Fitting a nanobody to a PemK/MazF family toxin

The surface this nanobody covers is built mostly from beta strands: a hydrophobic patch, a neighboring loop, and a positively charged lysine and arginine. It belongs to a bacterial PemK/MazF family toxin from a type II toxin-antitoxin system.

Target sequence: MSTLRAGDIVTIDFPGVKGIKRRPAIVVSSSTYHRHRPDVIVGIVTSQIQQATAPTDHLLKDWAEEGLHRPSAFRTFLATLPATVAIPIGHCSERDWQGIVGCLKKAIAGSGKADV

Starting nanobody: EVQLVESGGGLVQAGGSLRLSCAASGFTSEVIGAYWYRQAPGKQRVVVASIDWGGLIEYSNSVKGRFTISRDNAKNTVYLQMNSLKPEDTAVYYCARLSFSGGKSVLHWGQGTQVTVSS

Co-folded model of the target and the binder:
Amino acid sequence: MSTLRAGDIVTIDFPGVKGIKRRPAIVVSSSTYHRHRPDVIVGIVTSQIQQATAPTDHLLKDWAEEGLHRPSAFRTFLATLPATVAIPIGHCSERDWQGIVGCLKKAIAGSGKADV
Amino acid sequence: EVQLVESGGGLVQAGGSLRLSCAASGFTSEVIGAYWYRQAPGKQRVVVASIDWGGLIEYSNSVKGRFTISRDNAKNTVYLQMNSLKPEDTAVYYCARLSFSGGKSVLHWGQGTQVTVSS
């Protein structure tokens, strides 16, 4: 069956005005998660990189080798989706994955104290 | 249970404006897209505007430049600002939200709100 892994770059099909649109995203859920659930957690990928300037955004340095058609950025807009709707098209380089992990830490793993 | 409630429709003169709202509740799965459709008398329901969870927006050619879709996630509400309205825009307008169920995309629909544009 599907063996999606953290760092996989996937597409997801959406209805659009002119038919089915394919949207890229990156799997951020771990193998531990996948062994216990039929879902994946993904974050969005956008080619609108001039708007991806937040500390929780990561400009992909290796987007072409990773299977994307245009310069792209990861944004920490997360969703939990059935694994069956995510179609793999590539995989993040190590340096891009480390950038994404940094974004996730900034977005989620706060200290639990106000303003660090 | 999923509920989508449209509001803001009505009768308006050509060249006028209306703002439609669609408030959502009861979703138990991820909602990854929002849409406005319209259905004119005797015609099929067609999409006129969409916005995905990352903010990517598309419009049909018939409304591009005149209609603007937006959302307020804190209120779980999607809007359609309709400017420069024409008699051809007369239709029942439906909001829809995309989620996934059983490995398939599923659109959830509102009841619709009537928009009538007089010449």

Residues are numbered sequentially along each chain, not by an antibody scheme. All the structures and binding effects here are computed, and none has been measured. A script picks the mutations, always in the nanobody, and each design is built on and compared with the current lead, the best design so far.

1. What does Tyr59 to His do in CDR2? Prediction: affinity stays about level, and the starting nanobody remains the current lead. Either ring only grazes target Val17. Elsewhere, the backbone of binder Gly103 gains a hydrogen bond to target Thr84, and binder Leu107 meets target Pro15, without evident benefit.

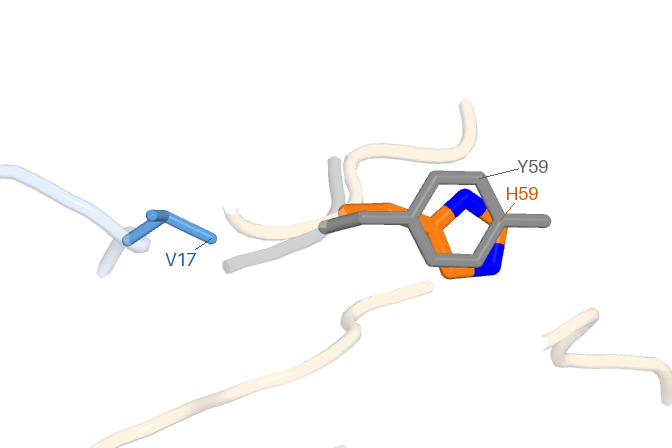
Tyr59 to His beside target Val17, with the old side chain in gray, the new one in orange and the target in blue. Dashes in these pictures mark polar contacts in a single prediction; the discussion ignores those that don't recur across predictions.

2. How do Tyr59 to Trp and Leu98 to Arg fare together? Prediction: this is a poorer predicted binder, and both are dropped. In CDR3, Leu98 rests against target Phe14 and Pro15, while Tyr59 is peripheral. A charge on that nonpolar spot is a plausible cause, but the variant cannot be placed reliably and neither mutation is tested alone.

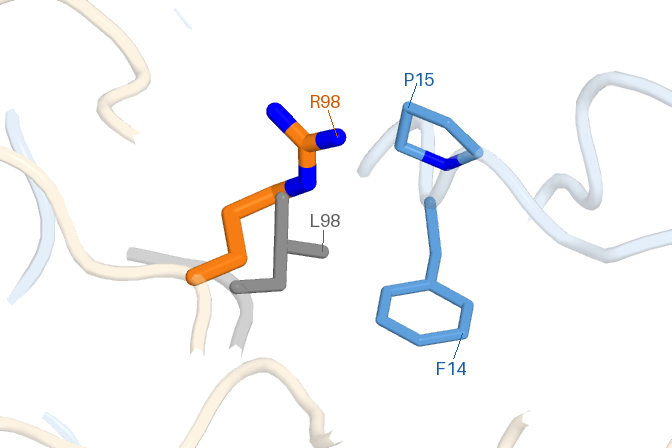
Leu98 to Arg, with target Phe14 and Pro15.

3. What about Glu30 to His in CDR1? Prediction: affinity is essentially unchanged, so Glu30 stays. The glutamate only brushes target Ala79 and Thr80, and histidine finds no lasting partner, so there seems little to lose here. Binder Phe100 picks up a contact with target Phe14.

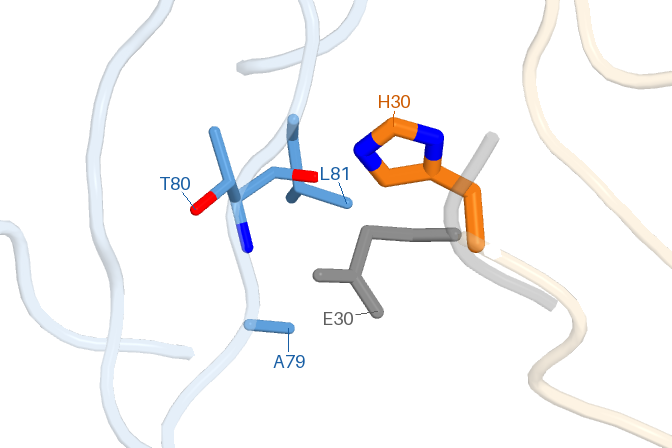
Glu30 to His near target Ala79, Thr80 and Leu81.

4. What happens with Trp53 to Met in CDR2? Prediction: affinity falls, and the current lead stands. Tryptophan spreads across target Phe14, Val42, Ile44, Phe77 and Ala79. Methionine is also hydrophobic, but its thin, flexible chain probably cannot cover this patch as a ring does. Its own contacts are uncertain, as the variant has no dependable pose.

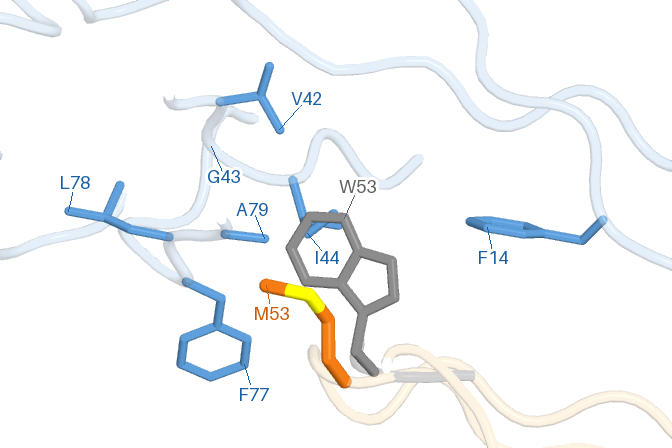
Trp53 to Met among target residues including Phe14, Val42, Ile44, Phe77 and Ala79.

5. And next door, Asp52 to Ser? Prediction: the result is a poorer predicted binder, so Asp52 is kept. The aspartate forms a salt bridge with target Arg23, which a neutral serine cannot reproduce. That is the likely cost, though how this variant sits on the target is unclear.

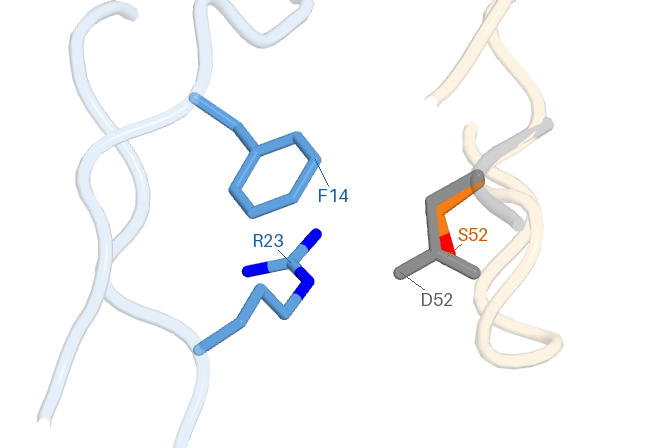
Asp52 to Ser, laid onto the earlier design's pose, with target Phe14 and Arg23.

6. What comes of Leu98 to Phe in CDR3? Prediction: affinity rises sharply, and this design becomes the current lead. Phenylalanine lies against target Phe14 and Pro15, just as leucine does. With the partners unchanged, the gain presumably comes from fit: a broad aromatic face is well suited to packing against both another aromatic ring and a proline.

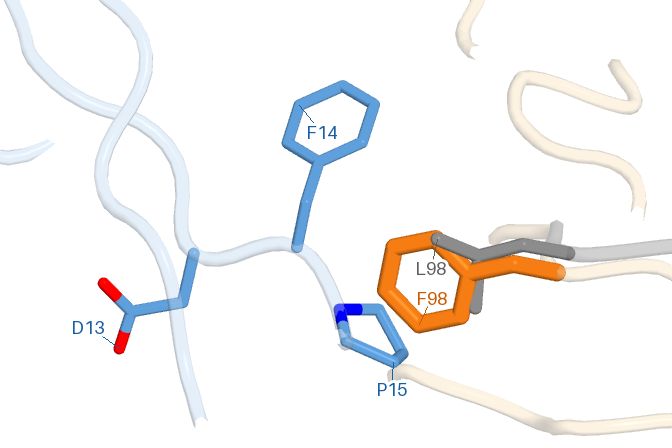
Leu98 to Phe, with target Asp13, Phe14 and Pro15.

7. How does Leu56 to Tyr combine with Phe100 to Leu? Prediction: affinity falls, and neither is carried forward. In CDR3, Phe100 reaches target Ile12, Leu81, Pro82 and Val85, whereas leucine keeps only Leu81. In CDR2, Tyr56 turns a glancing contact with target Arg23 into real packing, and nearby contacts shift. The smaller hydrophobic footprint may outweigh that, but the two effects are not separated.

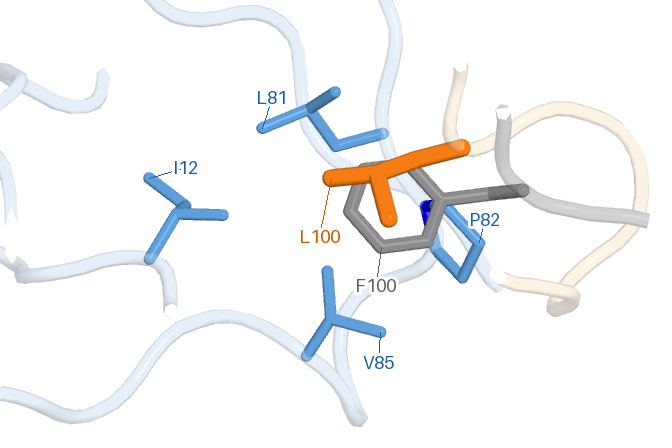
Phe100 to Leu, facing target Ile12, Leu81, Pro82 and Val85.

8. What if Phe100 to Leu comes with Tyr59 to Met? Prediction: this pair also makes a poorer predicted binder and is set aside. Met59 skims target Val17 as tyrosine does. Leu100 again holds only target Leu81, which binder Trp53 no longer reaches. Two losses sharing one mutation point toward position 100, without isolating it.

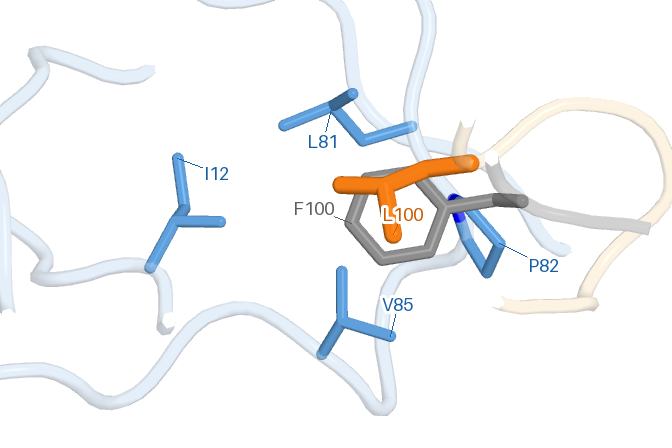
Phe100 to Leu in this design, with target Ile12, Leu81, Pro82 and Val85.

9. Where does Ala34 to Glu in CDR1 take the design? Prediction: affinity hardly moves, and the current lead keeps its alanine. Neither side chain makes a stable contact with the target. Binder Leu56 gains packing against target Arg23 while binder Trp53 loses target Phe14 and Leu81, with no clear net effect.

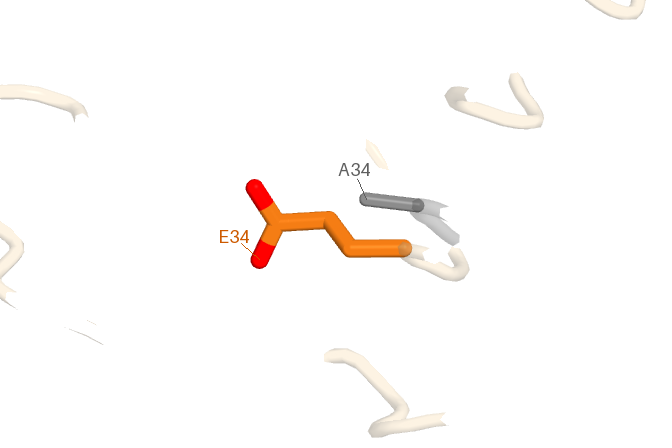
Ala34 to Glu, with no target residue close enough to draw.

10. What is the effect of Glu58 to Leu in CDR2? Prediction: affinity falls steeply, and the mutation is discarded. Glu58 lies along target Val17 and Lys21 and forms a salt bridge with the lysine. Leucine would put a greasy group beside that positive charge, a likely mismatch, although no trustworthy pose emerges to confirm it.

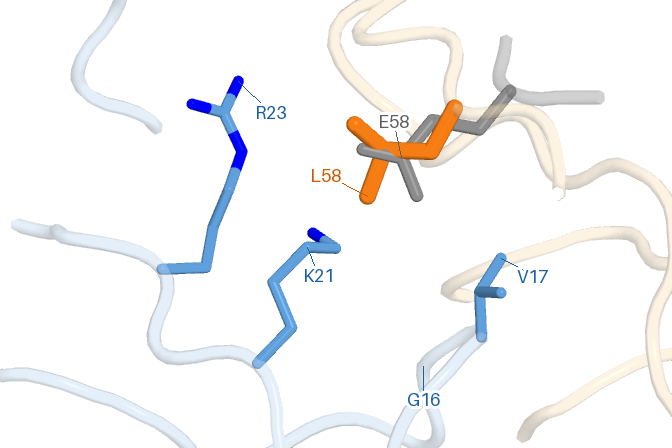
Glu58 to Leu, with target Gly16, Val17, Lys21 and Arg23.

11. How does Gly103 to Ser play out in CDR3? Prediction: binding is about the same, so glycine stays. Both residues sit at the fringe, lightly touching target Pro82 and Thr84. The binder gains packing on target Phe77 and Arg23, and its Phe100 loses target Ile12, in what looks like an even trade.

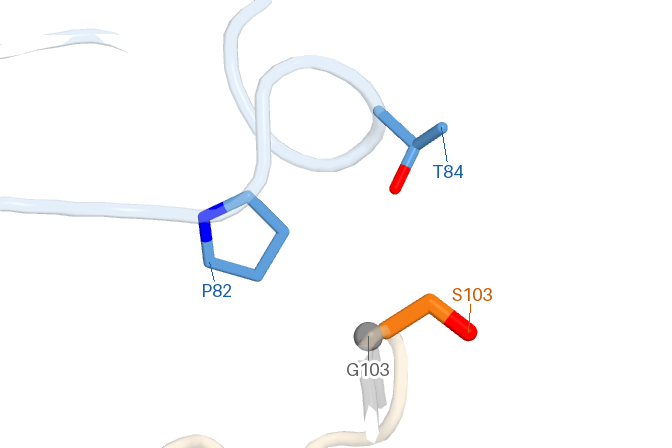
Gly103 to Ser near target Pro82 and Thr84.

12. Back in CDR2, what does Glu58 to Ser do? Prediction: affinity falls, and Glu58 remains. Serine scarcely reaches target Val17 and Lys21, and the salt bridge is gone. Both replacements at this position remove the negative charge, which suggests that it matters. Serine may cost less than leucine because a small polar group is easier to accommodate beside a lysine.

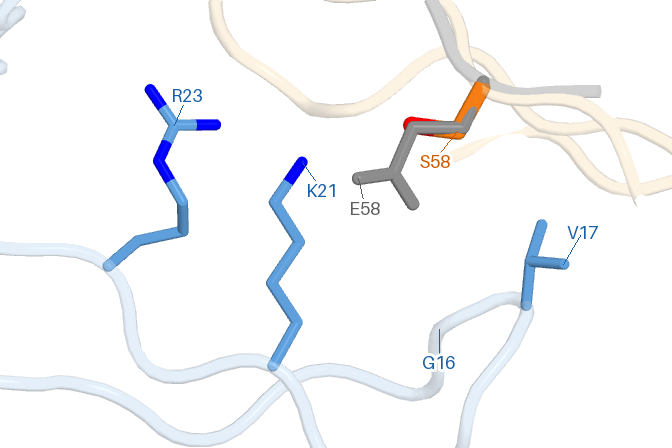
Glu58 to Ser, with target Gly16, Val17, Lys21 and Arg23.

13. What happens when Ala34 to Glu is joined by Val106 to Tyr in CDR3? Prediction: the pair gives a better predicted binder, and both enter the current lead. Neither position contacts the target steadily, before or after. The salt bridge to target Lys21 passes from binder Glu58 to Asp52, binder Leu56 meets target Arg23, and binder Trp53 trades target Ile12 and Leu81 for Phe77. Since Glu34 alone is neutral in design 9, Tyr106 appears to contribute, by itself or with Glu34. The contacts do not explain how.

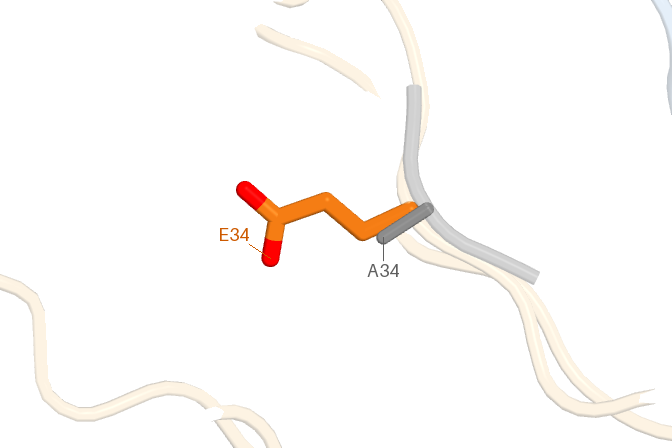
Ala34 to Glu in the paired design, with no target residue near enough to show.

14. How about Tyr35 to Asn in CDR1? Prediction: this is a far poorer predicted binder, and tyrosine is retained. Tyr35 presses against target Pro15 and hydrogen bonds to its backbone. Asparagine can also hydrogen bond, but it has no ring and is probably too short for the job. The variant's placement is too uncertain to check.

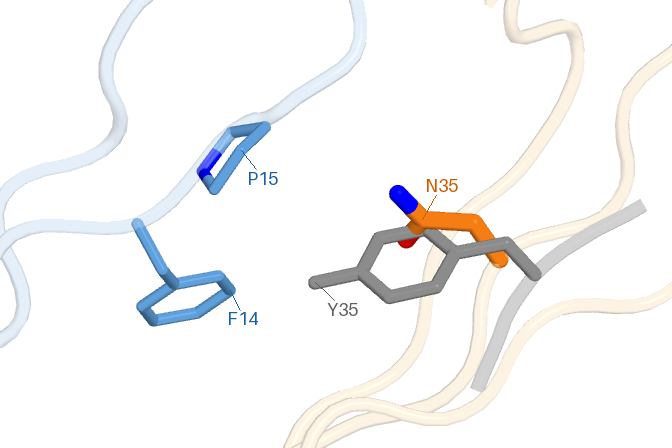
Tyr35 to Asn, with target Phe14 and Pro15.

15. What follows from Gly55 to Val in CDR2? Prediction: affinity rises, and Val55 joins the current lead. Glycine has no steady partner, while valine reaches target Phe77, plausibly extending the hydrophobic cover. Binder Trp53 shifts from target Phe77 to Ile12 and Leu81, and binder Ser50 gains a hydrogen bond to target Lys21. Binder Glu30 loses target Ala79, and binder Tyr35 loses its hydrogen bond, hinting that its ring is the more important part.

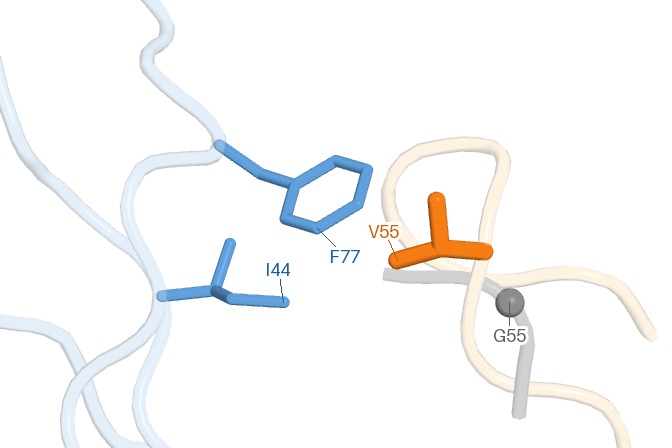
Gly55 to Val, with target Ile44 and Phe77.

16. What does Trp53 to Tyr do? Prediction: affinity holds roughly steady, and the current lead keeps tryptophan. Tyrosine retains target Phe14, Ile44 and Ala79 while giving up Ile12 and Leu81. Set beside the methionine result, this suggests that an aromatic ring is what counts, though the two mutations are made on different leads.

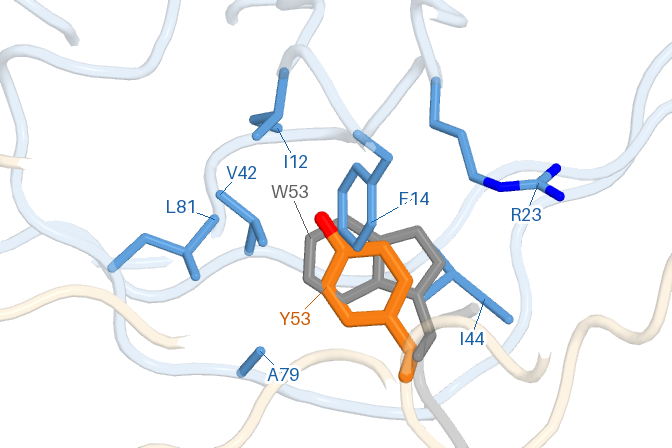
Trp53 to Tyr among target residues including Ile12, Phe14, Ile44, Ala79 and Leu81.

The best overall is design 15, which carries Ala34 to Glu, Gly55 to Val, Leu98 to Phe and Val106 to Tyr. It is a far better predicted binder than the starting nanobody, and its interface is modelled with moderate confidence.

Final nanobody: EVQLVESGGGLVQAGGSLRLSCAASGFTSEVIGEYWYRQAPGKQRVVVASIDWGVLIEYSNSVKGRFTISRDNAKNTVYLQMNSLKPEDTAVYYCARFSFSGGKSYLHWGQGTQVTVSS

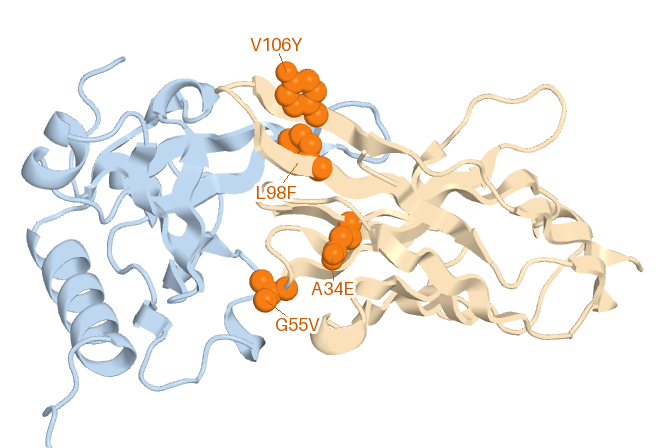
The whole final complex, with the target in pale blue, the binder in pale orange and the side chains that differ from the start as orange spheres.

Against this target, the predictions favor aromatic rings over the hydrophobic surface. Binder Phe98, the source of the largest gain, covers target Phe14 and Pro15, with binder Tyr35 also on the proline. Tryptophan or tyrosine suits binder position 53, over target Phe14, Ile44 and Ala79, and a valine at binder position 55 extends the cover to target Phe77. Binder Phe100 appears preferable to leucine against target Leu81, Pro82 and Val85, though only paired mutations support this.

The predictions also favor acidic side chains at binder positions 52 and 58, facing target Lys21 and Arg23. Binder Glu34 and Tyr106 help as a pair for unclear reasons, while the single mutations tried at binder positions 30, 59 and 103 make little difference. The changes to avoid are neutralizing Asp52 or Glu58, giving up the rings at 35 and 53, and probably shrinking Phe100 or placing a positive charge at 98.